# Editing a nanobody against bacterial glutaredoxin

The target is a bacterial glutaredoxin: MQVLSYGTSWCAQTQLLRRLLDRLGVPYRYVDLETHPEVHPTLRFLTGGRLSHPVVYVGGEVLVEPTPAELERALWRRGYLWW

The starting nanobody, numbered sequentially along its chain: QVQLQESGGGLVQAGGSLTLSCAVSGLTSSINTMGWFRQAPGKEREFVAAIIWSDGSTYYTDSVKGRFTISRDNAKNTVFLQMNSLKPEDTAVYYCAALVLPPAYIDTGEEPYLYWGQGTQVTVSS

Structure prediction before any mutation:
């Protein structure tokens, strides 16, 4: 059961997705790219060579710069939501 | 677990070519992406090139596009970096890396994990 939110404190989309996860009651870990440079190589591989963010890892599925709707659909698809 | 061993580094004159190899062993079925990073003296480790394991798509940092080619040999579990038209600014320790993602259908609680090789020195003299 692993949801990882990668982003930065200054990125509004990062924080919007975090608030969505909080509102949906989905446990996750936030990884700030400015204070965790050790994850940059992972992000470059996940984003096709760029250090794009936000990125959300949803139990085996990687979402690059998802909209809130895309994140919610992935959470549903992966069994994190039960509507 | 995955183990990576680079080879092929060395000294070459500007304009020359080298081929780096990365031998991959261990549990290779969970590999999502493999690629190369490099670290020049006094600089941070930077992305060079990647190849997506499932479909063979490739990506390159801008400074190497058109000069470097990443490829893989599935039969020998080897990834290559062909480096042509080398410049002194390409001088660095080159690291092979492999990103492992847990299988999507198994909830093990495992996270993405990045394996590194030991590095191989490439030196380009002017």
């Amino acid at each position: 059961m692993q949801v990882l939110s990668y982003g930065t404190s200054w990125c509004a989309q990062t924080q919007l997705l975090r608030r969505l996860l909080d509102r949906l009651g989905v446990p996750y870990r936030y990884v700030d790219l400015e204070t965790h440079p050790e994850v940059h190589p992972t992000l470059r591989f996940l984003t096709g060579g760029r250090l794009s963010h936000p990125v959300v890892y949803v139990g085996g599925e990687v979402l690059v710069e998802p909209t809130p709707a895309e994140l919610e659909r992935a959470l549903w698809r992966r069994g994190y939501l039960w509507w | 677990q995955v183990q990576l061993q680079e080879s092929g580094g060395g000294l070459v004159q500007a304009g020359g070519s080298l081929t780096l190899s990365c031998a991959v062993s261990g549990l290779t079925s969970s590999i999502n992406t493999m690629g190369w990073f490099r670290q020049a003296p006094g600089k941070e480790r930077e992305f060079v090139a990647a190849i997506i394991w499932s479909d063979g798509s490739t990506y390159y940092t801008d400074s190497v596009k058109g000069r470097f080619t990443i490829s893989r040999d599935n039969a020998k579990n080897t990834v290559f970096l062909q480096m042509n038209s080398l410049k002194p600014e390409d001088t660095a320790v080159y690291y092979c890396a492999a990103l492992v993602l847990p299988p999507a259908y198994i909830d093990t609680g495992e996270e993405p994990y990045l394996y590194w090789g030991q590095g191989t020195q490439v030196t380009v003299s002017s």

All structures and binding effects here come from computation, not from laboratory measurement.

## CDR2 and the end of CDR1

Binder Ile52, in CDR2, has no consistent contact with the target. What's the predicted binding outcome of Ile52Arg?

Result: An improvement. Arg52 hydrogen-bonds to the backbone of target Phe45 and Leu46, probably because its long side chain can reach carbonyls exposed at the end of their helix. This design becomes the template, the running best on which edits are made.

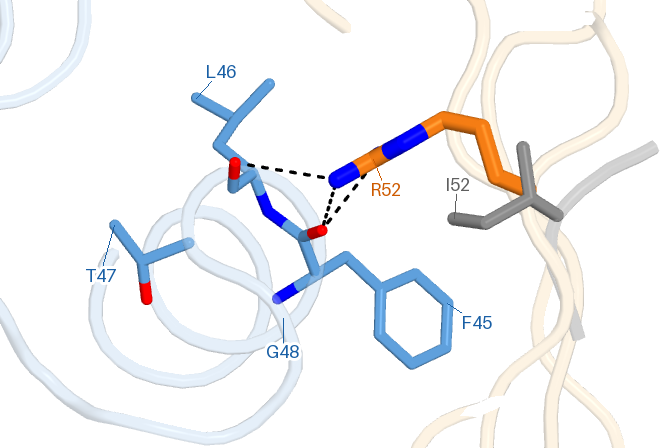
Ile52Arg, old side chain in gray and new in orange, with target Phe45, Leu46, Thr47 and Gly48 in blue. The close-ups each come from a single predicted structure, whose polar contacts are dashed; the text counts only contacts that most of the models share.

Binder Gly35, in CDR1, only grazes target Phe45. What impact does Gly35Ser have on modelled binding strength?

Result: It decreases sharply, and no reliable binding position emerges. The absence of a side chain may be what leaves room for the target's ring. The template keeps glycine.

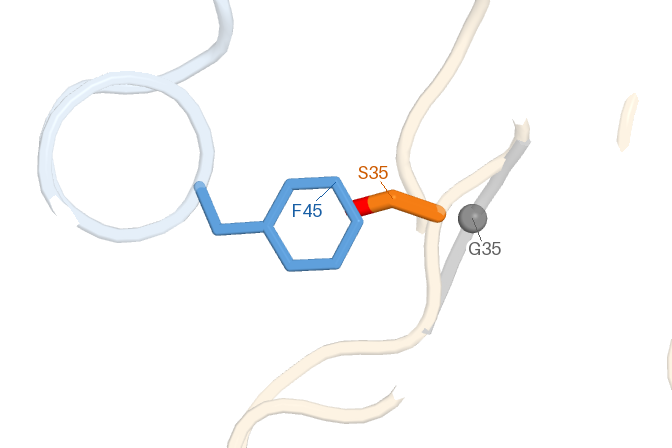
Gly35Ser overlaid on the template's pose, beside target Phe45.

Binder Ala50, in CDR2, rests against target Phe45. Is predicted binding worse or better with Ala50Met?

Result: Better. Met50 touches target Gly48 as well as Phe45, suggesting that its flexible chain fills spare space. Binder Arg52 loses its bond to target Leu46, and binder Leu101 loses a contact with target Tyr57, but the edit joins the template.

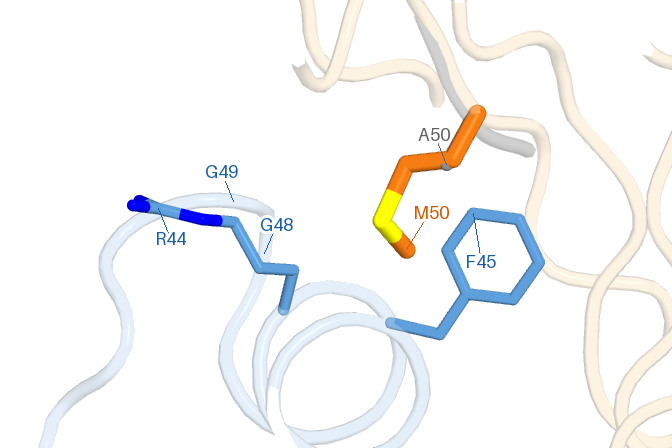
Ala50Met with target Arg44, Phe45, Gly48 and Gly49.

## CDR3 and the target's strands

In the binder's CDR3, Ala98 brushes target Phe45, Pro102 lightly touches target Tyr57 and Gly60, and Ile106 makes no lasting contact. Is Ala98Leu/Pro102Asn/Ile106Thr expected to enhance or reduce affinity?

Result: Expected to enhance it. The backbones of binder Asn102 and Leu101 now hydrogen-bond to target Tyr57. Leu101 also meets target Val62, and binder Arg52 recovers its bond to target Leu46. Binder Leu98 and Thr106 add no contacts of their own. Replacing proline frees a backbone NH and may let the loop settle, although no edit is tested alone. All three enter the template.

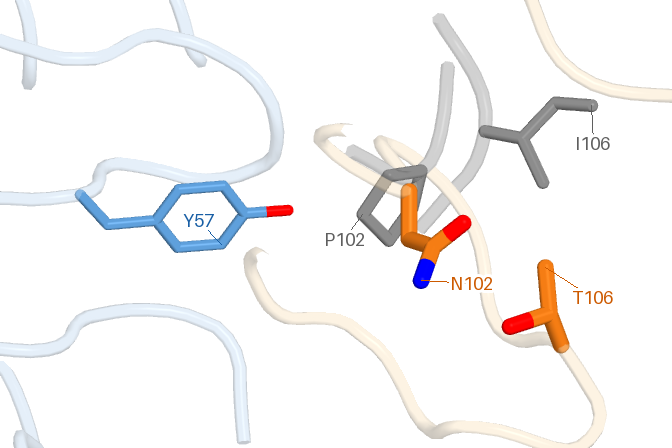
Pro102Asn and Ile106Thr with target Tyr57.

Further along CDR3, binder Pro112 lies against target Tyr57. Would Pro112Thr make a stronger or weaker predicted binder?

Result: Much weaker. Thr112 only skims target Tyr6 and Thr42. Binder Leu101 trades its hydrogen bond to target Tyr57 for simple packing and leaves target Val62. Proline's rigid ring probably supports the loop here, and it stays.

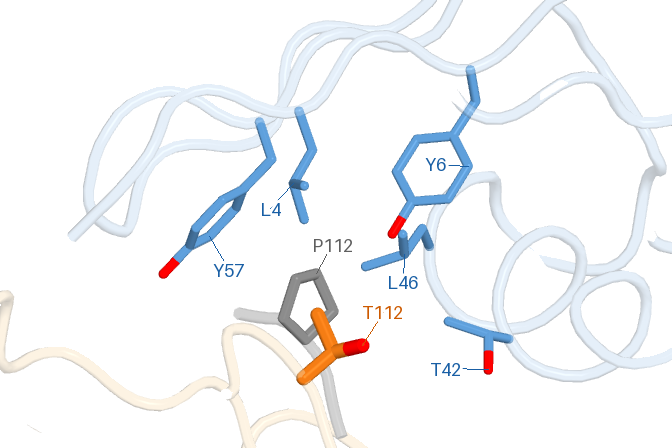
Pro112Thr with target Leu4, Tyr6, Thr42, Leu46 and Tyr57.

## Around target Phe45 and Tyr57

Binder Thr33 in CDR1 and Ala97 in CDR3 both contact target Phe45, while binder Tyr59 in CDR2 covers target Gly48. What's the computed binding outcome of Thr33Leu/Tyr59Gln/Ala97Val?

Result: A large reduction. All three keep their partners, and Leu33 adds target Leu46. However, binder Arg52 loses its hydrogen bonds and binder Met50 leaves target Gly48. Extra bulk may disturb the fit around the helix, but the blame cannot be assigned to one edit. None is kept.

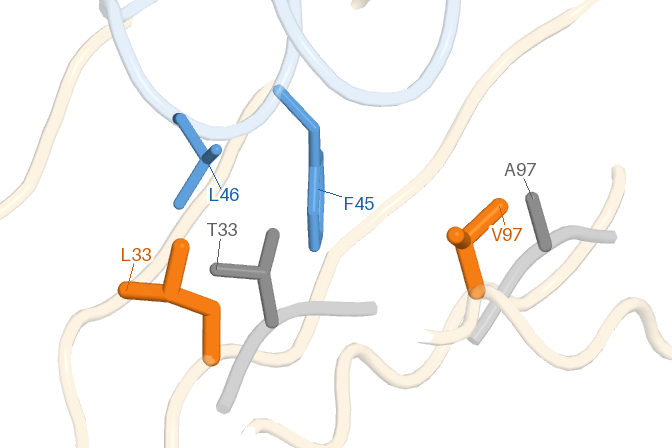
Thr33Leu and Ala97Val with target Phe45 and Leu46.

Binder Asn102 bonds through its backbone to target Tyr57. How does Asn102Arg affect predicted binding strength?

Result: It decreases. Arg102 preserves that bond, but its neighbor Leu101 now leans on target Tyr57 without hydrogen-bonding to it. The side chain seems to influence how the loop sits even when the backbone makes the contact. Asparagine stays.

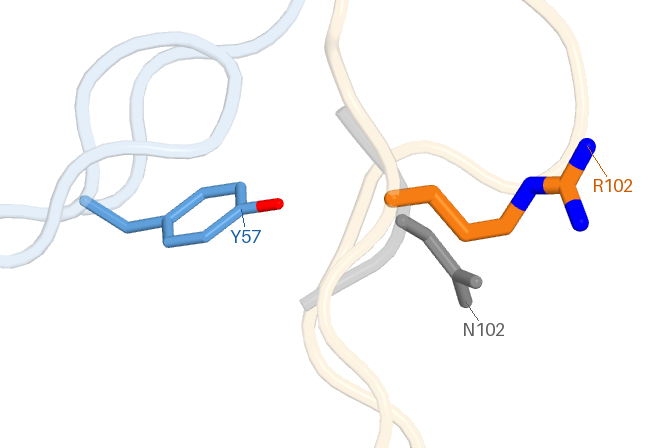
Asn102Arg beside target Tyr57.

Binder Met50 spans target Phe45 and Gly48. Is modelled binding worse or better with Met50Trp?

Result: Far worse. Trp50 touches the same residues, while binder Arg52 loses its bond to target Leu46. Since methionine outperforms both alanine and tryptophan, the space probably suits a flexible chain better than a broad, rigid ring. The template keeps Met50.

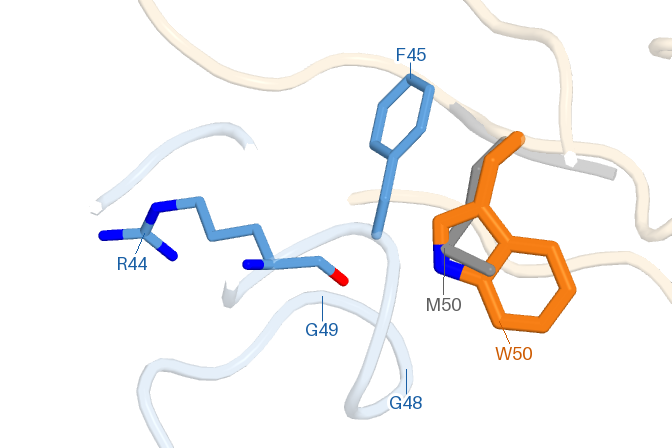
Met50Trp with target Arg44, Phe45, Gly48 and Gly49.

Binder Thr33 sits against target Phe45. Is Thr33Glu expected to be affinity-enhancing or affinity-reducing?

Result: Expected to be strongly reducing. Glu33 still touches the ring, but binder Arg52 no longer bonds to target Phe45 or Leu46. The design containing Leu33 shows the same loss, so a longer side chain, charged or not, may interfere with the arginine. Threonine remains.

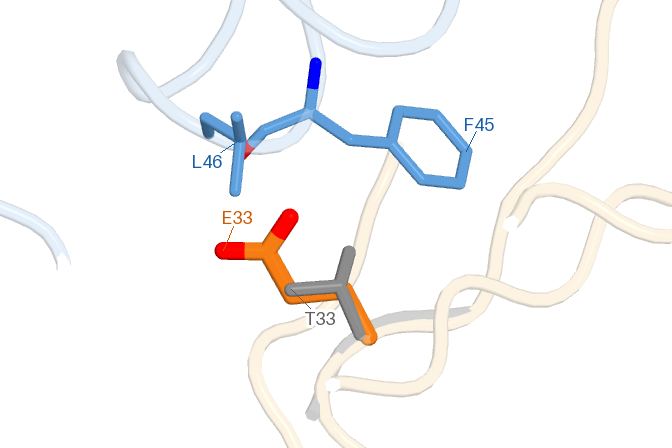
Thr33Glu with target Phe45 and Leu46.

## Along the target's helix

Binder Leu114, late in CDR3, contacts target Pro41 and Phe45. With Leu114Ala, would you predict a stronger or weaker binder?

Result: Much weaker in the prediction. Ala114 touches target Thr42 and Phe45 and bonds through its backbone to Thr42, but the nanobody shifts. Binder Phe47 comes away from target Phe45 and Gly49, and binder Met50 from target Gly48. Leucine's bulk likely braces the whole arrangement, and it is retained.

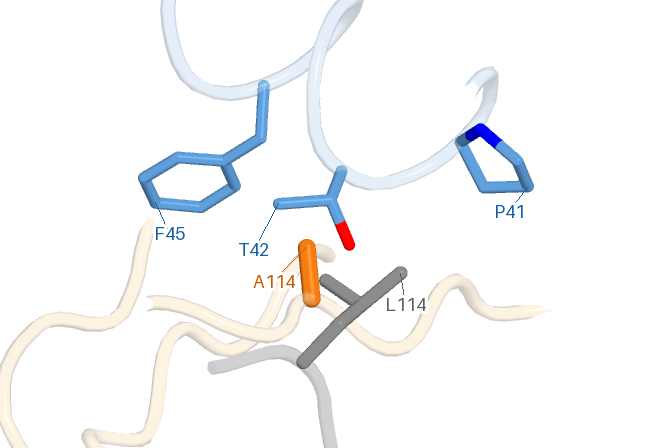
Leu114Ala with target Pro41, Thr42 and Phe45.

Binder Leu99, also in CDR3, nestles against target Phe45 and Leu46. What's the predicted binding outcome of Leu99Asp?

Result: A large reduction, with no dependable model of the complex. Burying a carboxylate against these nonpolar side chains would likely strip it of water without offering a partner in return. The edit is dropped.

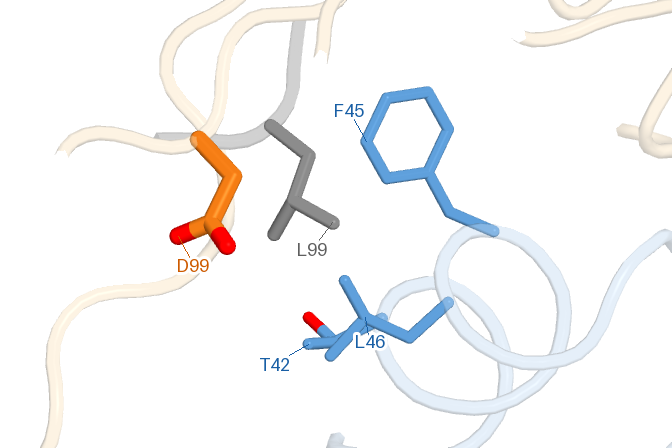
Leu99Asp with target Thr42, Phe45 and Leu46.

Binder Gly35 makes only glancing contact with target Phe45. What does Gly35Tyr do to computed binding strength?

Result: It falls steeply, and the nanobody cannot be placed with confidence. Aromatic rings often pair well, but a site that appears too tight for serine is unlikely to hold tyrosine. Glycine stays.

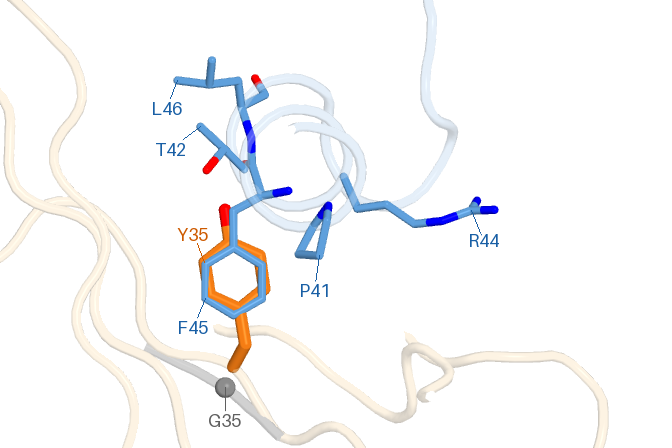
Gly35Tyr overlaid on the template's pose, with target Pro41, Thr42, Arg44, Phe45 and Leu46.

## Across the helix and strands

Binder Tyr59 touches target Gly48, binder Leu101 bonds to target Tyr57 and contacts Val62, and binder Leu114 meets target Pro41 and Phe45. Is predicted binding worse or better with Tyr59Asp/Leu101Tyr/Leu114Val?

Result: Far worse. Asp59 stays on target Gly48. Tyr101 lies against target Leu46, Tyr57 and Gly60 without the backbone bond, and Val114 moves to target Thr42. Binder Phe47 loses target Phe45, and binder Arg52 loses its hydrogen bonds. The resemblance to Leu114Ala suggests that shortening position 114 contributes, though the other edits may too. The template is unchanged.

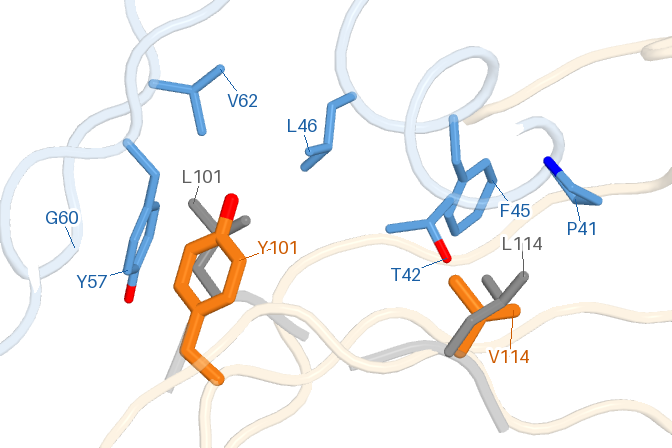
Leu101Tyr and Leu114Val with target Pro41, Thr42, Phe45, Leu46, Tyr57, Gly60 and Val62.

Binder Gly35 grazes target Phe45, while binder Tyr59 and Pro112 rest on target Gly48 and Tyr57, respectively. Is Gly35Arg/Tyr59Leu/Pro112Ile expected to enhance or reduce affinity?

Result: Expected to reduce it greatly. The complex is too uncertain for contacts to be read. Crowding at position 35 and loss of the proline are both plausible causes, while the effect of Tyr59Leu is unknown. The design is set aside.

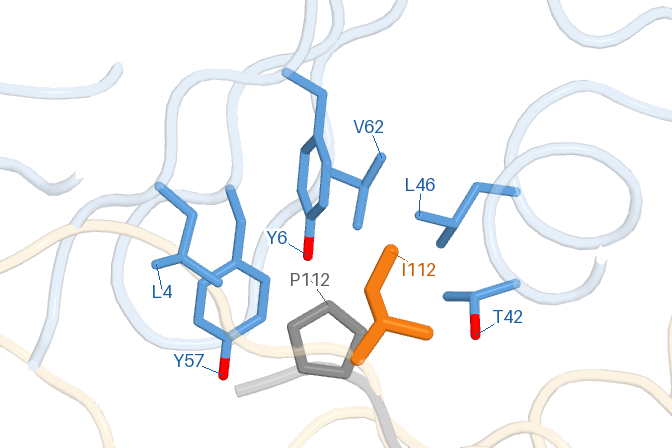
Pro112Ile overlaid on the template's pose, with target residues including Leu4, Tyr6 and Tyr57.

Binder Gly35 brushes target Phe45, and binder Leu99 contacts target Phe45 and Leu46. In CDR3, binder Pro103 skims target Tyr57, Gly59, Gly60 and Arg78. Would Gly35Tyr/Leu99Phe/Pro103Phe give a stronger or weaker modelled binder?

Result: Much weaker, with no trustworthy placement. Gly35Tyr does this by itself, so the design says little about either new phenylalanine. None of the edits carries forward.

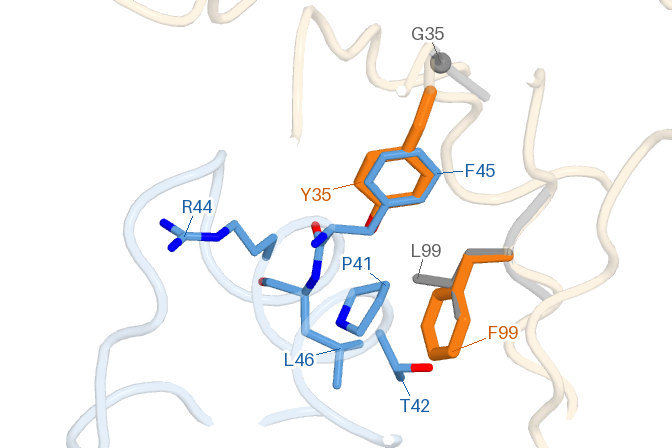
Leu99Phe and Gly35Tyr overlaid on the template's pose, with target residues including Pro41, Phe45 and Leu46.

Binder Ala97 sits against target Phe45. What's the computed binding outcome of Ala97Lys?

Result: A large reduction, leaving the bound arrangement unresolved. A long, charged side chain probably fits neither the space nor the nonpolar surroundings of the target's ring. Alanine is kept.

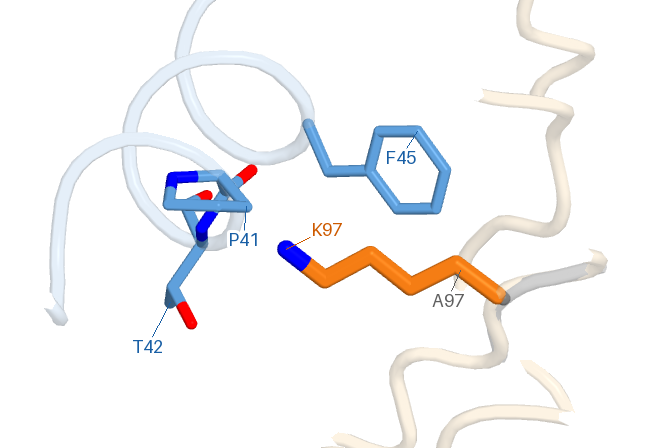
Ala97Lys overlaid on the template's pose, with target Pro41, Thr42 and Phe45.

Binder Gly35 and Ala97 both border target Phe45, and binder Glu110 in CDR3 lightly touches target Met1, Gln2 and Tyr57. What impact does Gly35Ser/Ala97Leu/Glu110Leu have on predicted binding strength?

Result: It decreases sharply, and no clear binding position is found. Gly35Ser alone could account for this. Leu97 may add crowding, but neither leucine can be judged separately. The template stands.

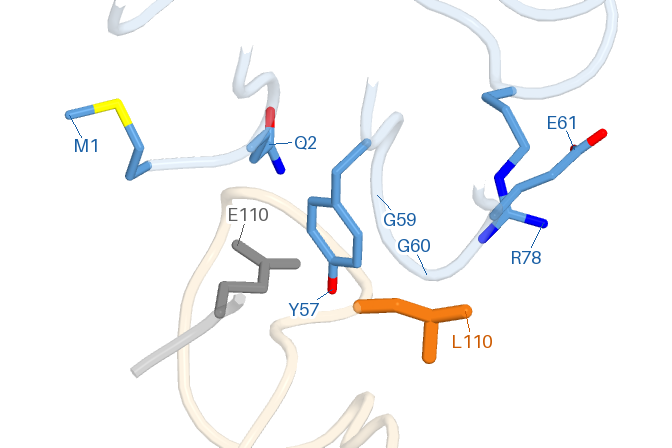
Glu110Leu overlaid on the template's pose, with target residues including Met1, Gln2 and Tyr57.

Binder Gly35, Leu99 and Leu114 surround target Phe45, with Leu99 also reaching target Leu46 and Leu114 reaching target Pro41. Is modelled binding worse or better with Gly35Tyr/Leu99Ile/Leu114Asn?

Result: Far worse, with no reliable complex to inspect. Tyr35 is again a sufficient explanation, and polar Asn114 may also weaken a nonpolar contact. The effect of Ile99 is hidden. These edits are discarded.

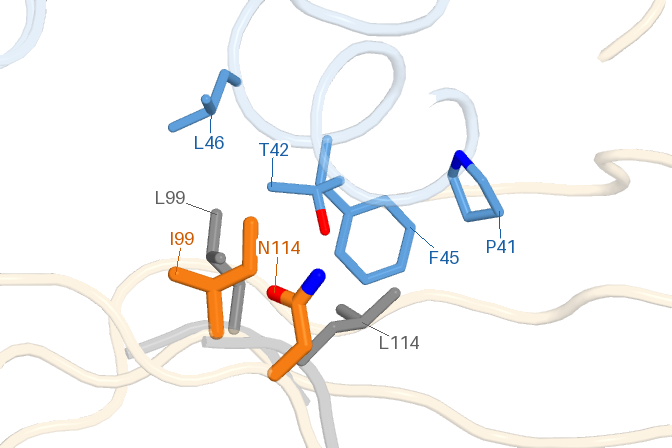
Leu114Asn and Leu99Ile overlaid on the template's pose, with target Pro41, Thr42, Phe45 and Leu46.

## What this target wants from a binder

The best design carries Ala50Met/Ile52Arg/Ala98Leu/Pro102Asn/Ile106Thr. Its interface is modelled with confidence, and it is predicted to bind far better than the starting nanobody.

Its sequence: QVQLQESGGGLVQAGGSLTLSCAVSGLTSSINTMGWFRQAPGKEREFVAMIRWSDGSTYYTDSVKGRFTISRDNAKNTVFLQMNSLKPEDTAVYYCALLVLNPAYTDTGEEPYLYWGQGTQVTVSS

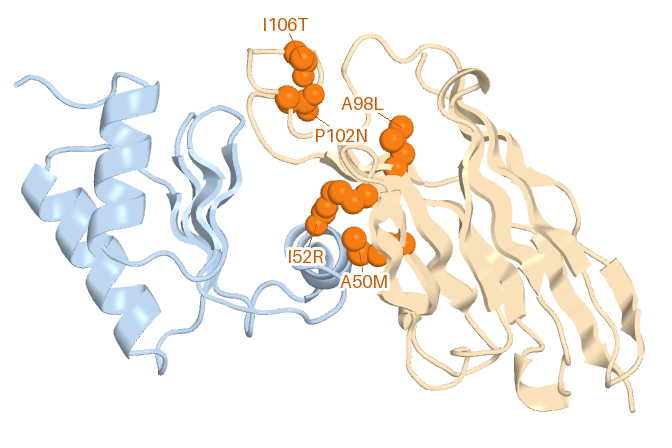
The final complex, with the target in pale blue, the binder in pale orange and the side chains that differ from the start as orange spheres.

The predictions favor a snug, mostly nonpolar pocket for target Phe45. Binder Thr33, Phe37, Phe47, Met50, Ala97, Leu99 and Leu114 line it, while binder Trp116 and Tyr59 cover nearby target Pro41 and Gly48. Size appears to matter as much as chemistry: the favored binder has glycine at 35, small residues at 33 and 97, flexible methionine at 50, and leucines at 99 and 114.

Around that pocket, the predictions favor binder Arg52 bonding to the backbone of target Phe45 and Leu46. They also favor a CDR3 shape that presents the backbones of binder Leu101 and Asn102 to target Tyr57, apparently supported by binder Pro112. Binder Glu111 keeps a salt bridge to target Arg29, though its contribution is untested.

The binder changes to avoid, according to these predictions, are a side chain at 35, charge at 33, 97 or 99, tryptophan at 50, arginine at 102, loss of the proline at 112, and a shorter side chain at 114. A new local contact seems to be worth little if the fit around target Phae45 loosens to make it.